# Designing a minibinder for a single-stranded DNA-binding protein

The target is the single-stranded DNA-binding protein from Cellulomonas.

Target sequence: MAPKDVNVTVIGWVGTNPRFYPAEGRSVAYTQFRMGHTQRELDRNTGELSDGPTSWFTVKSFRDMAVNVSECIRQGDPVVVHGRLQIEEWLGAEEQLQRTPVVMAEAIGPDLRWGTTRFRRTVRPAGADPDAPDGQPVARIAPAEDGDAGQEDELPHAMGG

Starting binder sequence: NYIDVYIVDGYADFFIYLRHKGKWYFQVLPFPVKPGENEKERLEKIARRLFRRFERNPEKFLAKYGFIEIEEEQ

A model of the two together, with the target as the first chain:
């Protein structure tokens, strides 16, 4: 079965500073941040424009782009993000279905309607790896050797705390 | 197969490494940290649920959560 990708372009603003994890061992560099898109809505009675609801996306980046994001993207930045859309669904203990749109980023850039930037090309030396991990994991968990007979009702939702 | 958990800014970021048909797959899934609970035991329970779902239908699980293929260490 061939998966069908849905590609999106989201224009908005960065809601959180990126969380960055450098590459270590088998892992690749990884960065994620939240971005918001708010449409303007016209009030037909007054003629005034106002903000409509904000749609929130989690943006994930991997490998070299993740490093560049960690260096360049900050909360409040206006951005354009293009990539594959994934919908992460979680059903909490309250049986409320929660859906988070995630963009697996293929390209991220500044929205120059609001300002300027100075681009610098990133050159990575061959064979060089980041050598300073942020920290140690608090846990490493492997599958049980015998089957776990416990019932699974739901996975916790990945909403902000 | 294994999961490394990092706690940052109120989230537990699950770095998930799964082997399937001779290849390694990777994704990061964040879960909110809940204050005042035994978080280690809760996080282990979440990890075991993820493993069970993967084992039931690996290809569906990998596609649903957008796992990327990573190279084996050389």
């Amino acid at each position: 079965m061939a998966p069908k990708d849905v590609n999106v372009t989201v224009i908005g603003w960065v809601g959180t500073n990126p969380r960055f994890y450098p590459a270590e061992g088998r892992s690749v560099a990884y960065t994620q941040f939240r971005m918001g898109h708010t449409q303007r809505e016209l009030d037909r009675n007054t003629g005034e424009l106002s903000d409509g609801p904000t749609s929130w996306f989690t943006v994930k980046s991997f490998r070299d782009m993740a490093v560049n994001v960690s260096e360049c993207i900050r909360q409040g930045d206006p951005v354009v993000v293009h990539g594959r859309l994934q919908i992460e669904e979680w059903l909490g203990a309250e049986e409320q279905l929660q859906r988070t749109p995630v963009v697996m980023a293929e390209a991220i850039g500044p929205d120059l309607r609001w300002g300027t930037t100075r681009f610098r090309r990133t050159v990575r030396p061959a064979g060089a790896d980041p050598d300073a991990p942020d920290g140690q994991p608090v846990a490493r968990i492997a599958p049980a050797e015998d089957g776990d007979a416990g019932q699974e009702d739901e996975l916790p939702h990945a909403m902000g705390g | 197969n294994y999961i490394d958990v990092y706690i940052v800014d109120g989230y537990a970021d699950f770095f998930i490494y799964l082997r399937h048909k001779g290849k390694w797959y990777f994704q990061v899934l964040p879960f909110p940290v809940k204050p005042g609970e035994n978080e280690k035991e809760r996080l282990e329970k979440i990890a075991r649920r993820l493993f069970r779902r993967f084992e039931r239908n690996p290809e569906k699980f990998l596609a649903k959560y957008g796992f990327i293929e990573i190279e084996e260490e050389q």

None of these binders has been made or tested, so every structure and binding effect here is a computed prediction.

## The binder's strands and the surface they cover

What happens when the binder takes D13P in its second strand and R49Y in its first helix? The first round gives a predicted loss. Binder D13 forms a salt bridge with target R19 and both hydrogen-bonds to and rests against target Y21, while binder R49 only grazes target P156. The variant cannot be placed reliably on the target. Proline removes the charge and tends to disrupt strands, which makes it the likelier culprit, though the two changes are not separated.

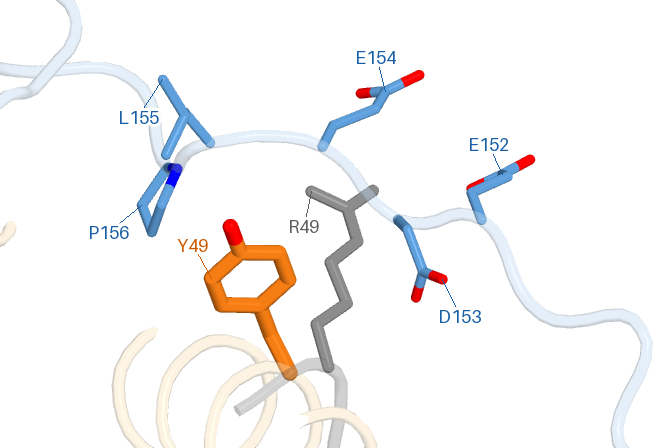
Binder change R49Y is shown with the old side chain in gray, the new one in orange and target residues E152 to P156 in blue. These views use one predicted model apiece and draw its polar contacts as dashes; the text follows the consensus of the predictions, so the two can differ.

How does the starting design respond to D4I alone, in its first strand? It becomes a poorer predicted binder. The aspartate lies against target P137 and pairs with the positive charge of target R140. Isoleucine cannot make that salt bridge, a plausible reason for the loss, although the variant has no dependable bound structure to inspect.

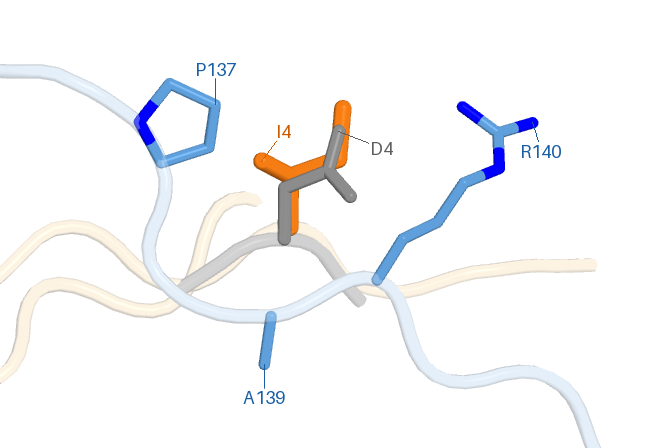
Binder change D4I appears with target P137, A139 and R140.

What about V5W in the first strand, together with R53V in the first helix? The calculation disfavors the pair. Binder V5 makes backbone hydrogen bonds with target V138 and A139, as neighboring strands do in a sheet, and fits against both. Binder R53 has no lasting target contact. The variant's placement is uncertain, but tryptophan may be too bulky for such a close strand pairing.

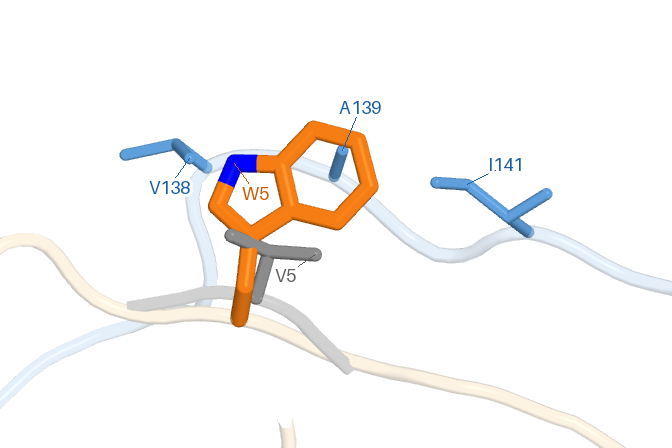
Binder change V5W, with the variant laid onto the earlier design's pose, appears with target V138, A139 and I141.

Suppose the second strand takes D13N and the third takes L29E: what follows? Predicted binding is about unchanged, and the starting design remains the incumbent. Binder N13 keeps the hydrogen bond to target Y21 but gives up the salt bridge to target R19. That arginine also loses contact with binder Y11 and pairs with binder D9 instead, which may compensate. Binder L29 only brushes target K60 and E88, and its replacement puts a negative charge near the latter, with no net penalty evident in this combination.

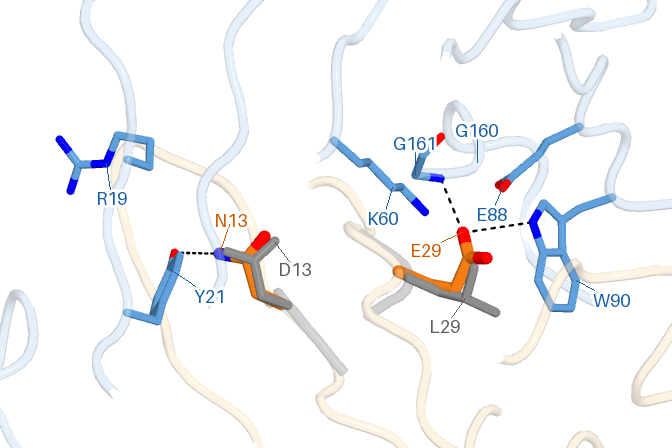
Binder changes L29E and D13N appear with target residues including R19, Y21, K60, E88 and W90.

Where do I7V in the first strand, V28F in the third and Y65I in the second helix lead? They bring a large predicted loss. In the incumbent, binder I7 touches target V138, binder Y65 leans on target W90, and binder V28 sits against target Y30 while its backbone hydrogen-bonds to target K60. Shrinking two contact residues and enlarging another could spoil the fit in several places. With no trustworthy model of the new complex, the blame cannot be divided.

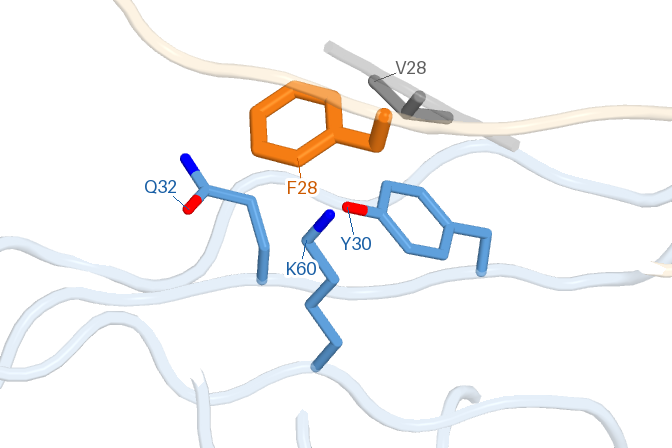
Binder change V28F is drawn with target Y30, Q32 and K60.

What does a single added hydroxyl do, with F15Y in the second strand? The variant is predicted to bind worse. Binder F15 lies against the ring of target Y21, whereas the tyrosine version finds no convincing bound arrangement. Perhaps the hydroxyl lacks room or a hydrogen-bond partner in this aromatic patch.

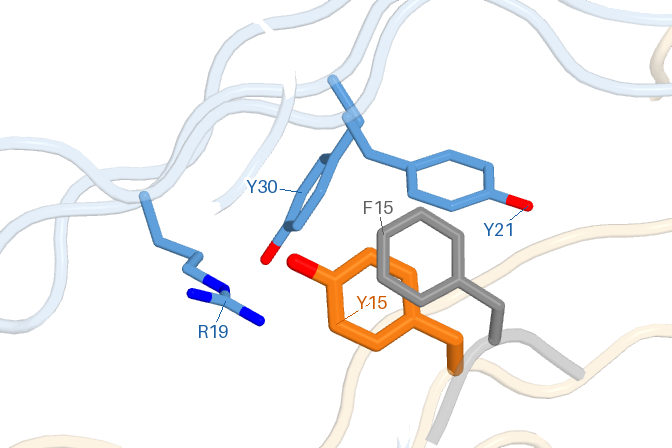
Binder change F15Y is drawn with target R19, Y21 and Y30.

How do Y11E in the second strand and R48Q in the first helix fare? This round is a predicted gain, and both changes enter the incumbent. Binder Y11 simply rests on target R19, whereas E11 forms a salt bridge with it and also touches target M159. Binder R48 has no steady partner, but Q48 hydrogen-bonds to the backbone of target A142 and A144 and lies against P143 and A144. A carboxylate suits arginine, and an amide suits exposed loop backbone, so either change or both could be responsible.

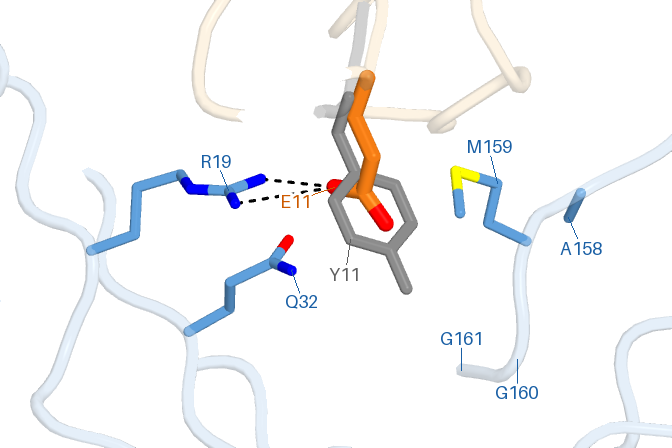
Binder change Y11E is shown with target residues including R19, Q32 and M159.

## Where the sheet and the first helix meet the target

On this new background, what comes of V5I in the first strand and F51L in the first helix? The result is inferior by the score. Binder I5 preserves the backbone pairing and adds packing against target A139. Binder L51 reaches the same target residues as F51, namely I141, A142 and P143, and binder Q48 gains a contact with target I141. These contacts do not explain the loss.

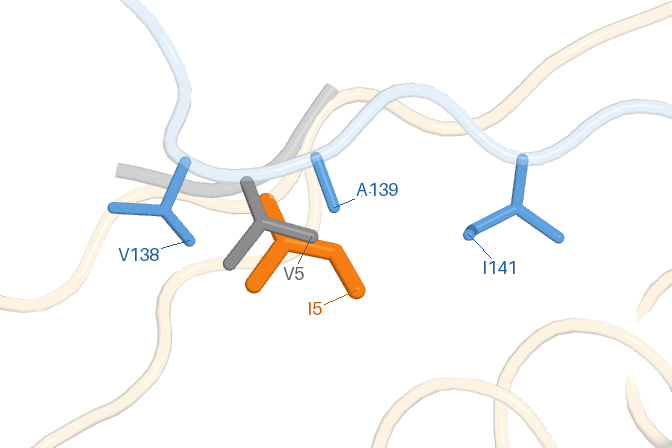
Binder change V5I is shown with target V138, A139 and I141.

Does it matter if L29V shortens a side chain in the third strand? It makes a better predicted binder, and the change is carried forward. Both leucine and valine touch target W90, but the binder shifts on the target. Binder Y6 and F15 now lie against target R26, and binder Y17 hydrogen-bonds to its backbone, while contacts with target P156, H157 and M159 fall away. The benefit seems to come from this repositioning, which shows how a small change can act far from its own site.

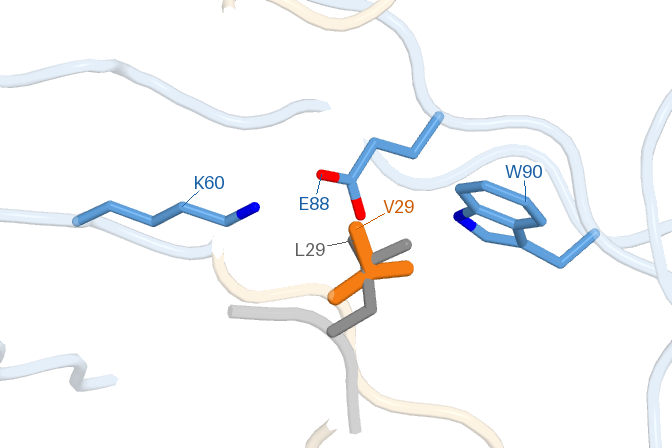
Binder change L29V appears with target K60, E88 and W90.

What of R53Q and E55R in the first helix, with E73P near the binder's end? The calculation favors the trio, and all three join the incumbent. Binder position 53 has no stable target contact before or after, R55 only skims target A144, and position 73 stays at the fringe of target S27. Elsewhere, binder Y65 gains a hydrogen bond to the backbone of target E89. The effect may be indirect, since the changed residues' own contacts explain little.

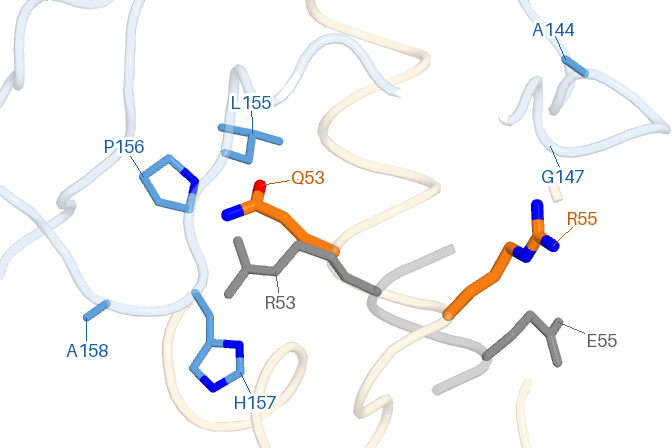
Binder changes R53Q and E55R appear with target A144, G147 and L155 to A158.

## Around target Y21 and R26

How does the first strand respond to Y6M? The design is predicted to bind worse than the incumbent. Binder Y6 touches target Y21, R26, Q136 and P137, linking two separate stretches of the target, and hydrogen-bonds to R26. Methionine keeps most of that packing and adds target G135, but loses both interactions with R26. Binder F15 also parts from target Y30. A flexible nonpolar chain apparently cannot do all the work of a ring bearing a hydroxyl.

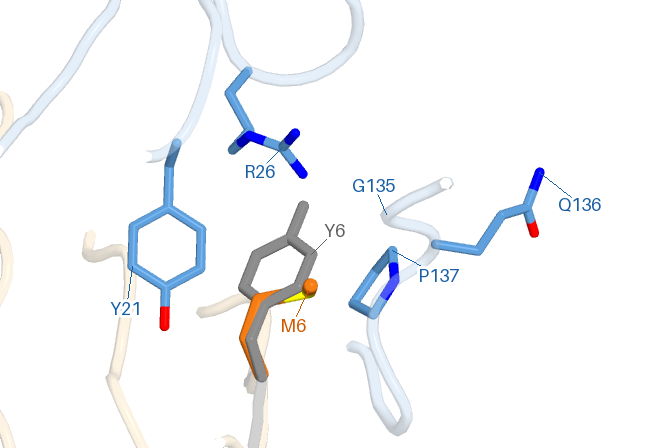
Binder change Y6M is drawn with target Y21, R26, G135, Q136 and P137.

And if that position takes Y6F while the first helix takes Q48S? A large predicted loss follows. Like methionine, binder F6 keeps target Y21, Q136 and P137 but lets go of R26. Serine appears too short to reach the target loop from A142 to A144, and the glutamine's hydrogen bonds and packing vanish. A new contact between binder E44 and target I141 does not make up the difference. Both changes probably contribute, in unknown shares.

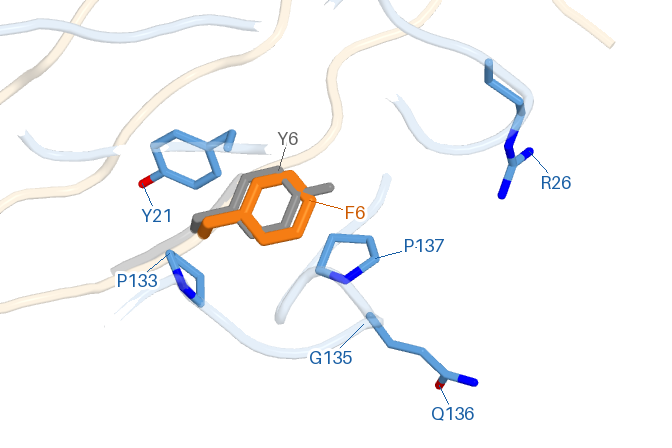
Binder change Y6F is drawn with target residues including Y21, R26, Q136 and P137.

What is the effect of F15A by itself in the second strand? It yields a far poorer predicted binder. In the incumbent, binder F15 nestles among target Y21, R26 and Y30, and alanine holds none of them. Binder Y6 loses its grip on target R26, and binder Y17 its hydrogen bond there, although binder K64 gains a contact with target E89. The phenyl ring thus seems both to fill this site and to keep its neighbors engaged.

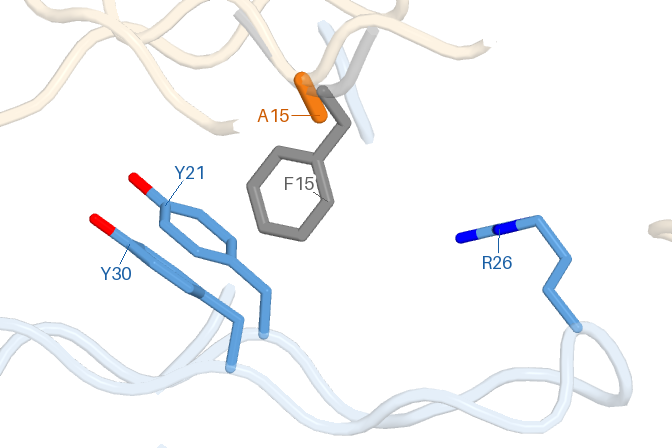
Binder change F15A is shown with target Y21, R26 and Y30.

Where does Y17H in the second strand, paired with R42E in the first helix, leave the design? It is inferior by the score. Binder Y17 lies against target R26 and hydrogen-bonds to its backbone, while the shorter histidine bonds to target S27 instead. Binder E42 loses the contact that arginine makes with target A93. Binder F26 picks up target S27, but binder F15 slips from target Y30. Trading R26 for S27 may be a poor exchange, though R42E could also be costly.

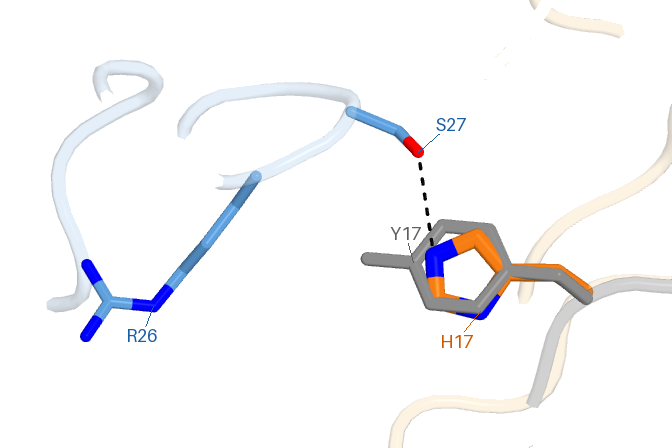
Binder change Y17H is shown with target R26 and S27.

What happens when V5Y in the first strand accompanies F15S in the second? The calculation strongly disfavors this round. Binder Y5 retains the backbone pairing and extends its packing from target V138 to A139 and I141, and binder D4 and E44 add contacts nearby. Yet binder S15 loses target Y21, R26 and Y30, and binder Y17 no longer bonds to the backbone of target R26. The resemblance to F15A points toward the missing ring, without clearing V5Y.

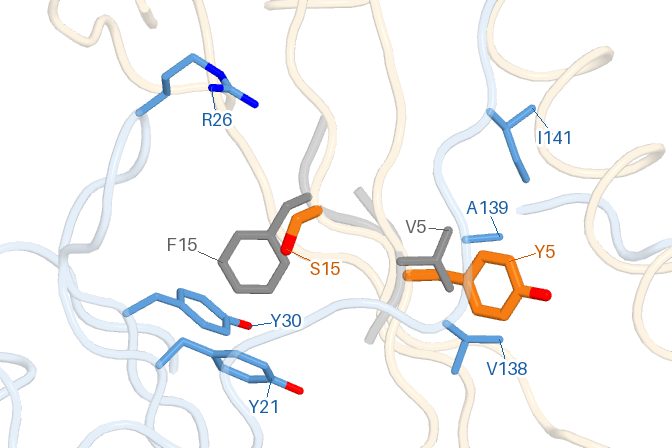
Binder changes V5Y and F15S appear with target Y21, R26, Y30, V138, A139 and I141.

How about Y17F in the second strand, along with E37M in a loop? This pair is a predicted loss. Binder F17 still rests on target R26 but has no hydroxyl to bond to its backbone. Binder position 37 makes no lasting target contact in either form. The missing hydrogen bond is the simplest explanation, and it agrees with the histidine result.

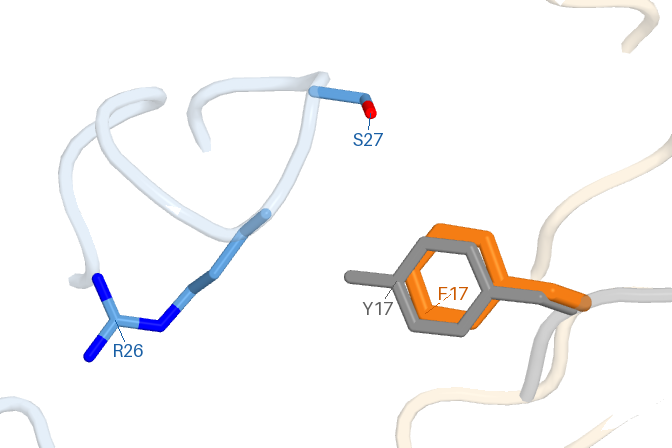
Binder change Y17F appears with target R26 and S27.

What do Y6Q in the first strand and L43M in the first helix produce? The variant is predicted to bind far worse. Binder Q6 still hydrogen-bonds to target R26 but no longer packs against it, and binder position 43 stays marginal to the interface. Binder D4 shifts its packing from target P137 to R140, while binder V5 and F15 lose packing against target V138 and Y30, respectively. A hydrogen bond alone seems not to replace tyrosine, though L43M may share the blame.

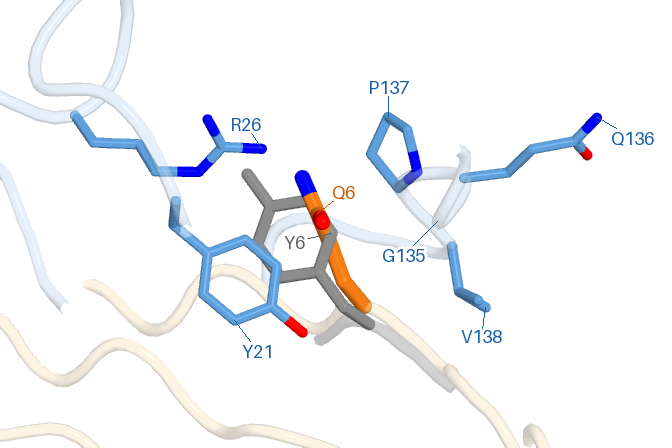
Binder change Y6Q is drawn with target Y21, R26 and G135 to V138.

## Around target R19 and W90

What follows from V8N in the first strand and F31I in the third? They make a better predicted binder, which becomes the incumbent. Binder N8 keeps valine's contact with target R19 and adds a backbone hydrogen bond to it. Binder I31 lies against target W90, as phenylalanine does, and that tryptophan now meets binder P32 in place of V29 and Y65. Binder V5 also reaches target I141, and binder R49 forms a salt bridge with target E95. Any of these adjustments could help, and neither change can be credited alone.

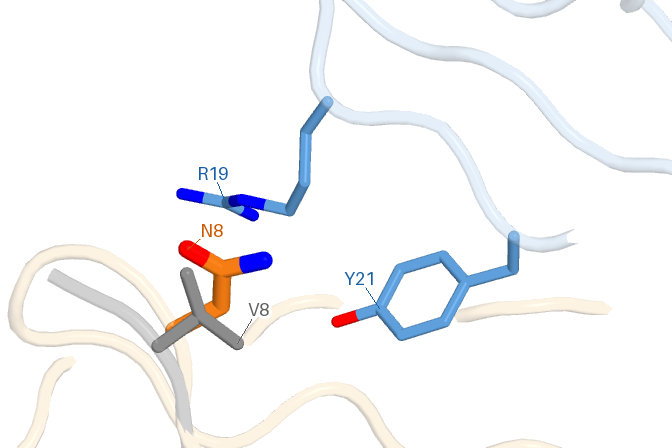
Binder change V8N is drawn with target R19 and Y21.

## The whole interface

The best design overall carries V8N, Y11E, L29V, F31I, R48Q, R53Q, E55R and E73P. It is predicted to bind far better than the start, and its interface is modelled with confidence.

Final binder sequence: NYIDVYINDGEADFFIYLRHKGKWYFQVVPIPVKPGENEKERLEKIAQRLFRQFRRNPEKFLAKYGFIEIEEPQ

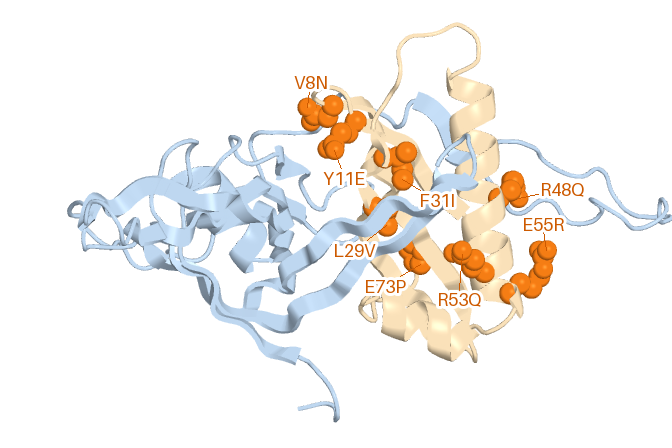
The final complex shows the target in pale blue and the binder in pale orange, with side chains that differ from the start as orange spheres.

So what does this target want from a binder? The predictions favor a first strand that pairs, through the backbone of binder I3 and V5, with target V138, A139 and I141. They favor aspartate at binder position 4 facing target R140, and apparently a compact valine at 5, since every larger replacement loses, though always alongside another change.

Around target Y21, R26 and Y30, the predictions favor three particular aromatics on the binder. Phenylalanine at 15 supplies a plain ring, while tyrosines at 6 and 17 each supply both packing and a hydrogen bond. Near target R19 the favored design has acids at binder positions 11 and 13, although asparagine at 13 is tolerated in one pairing. It also offers binder Q48 to the backbone of target A142 and A144, and branched nonpolar residues at binder positions 29 and 31 to target E88 and W90.

The predictions argue most directly against shrinking or hydroxylating binder F15, giving up the tyrosine at 6, or replacing the acid at 4 with a nonpolar residue. On evidence from combined changes, they also discourage proline at 13, serine at 48, removing the hydroxyl at 17, and altering binder I7, V28 and Y65 together.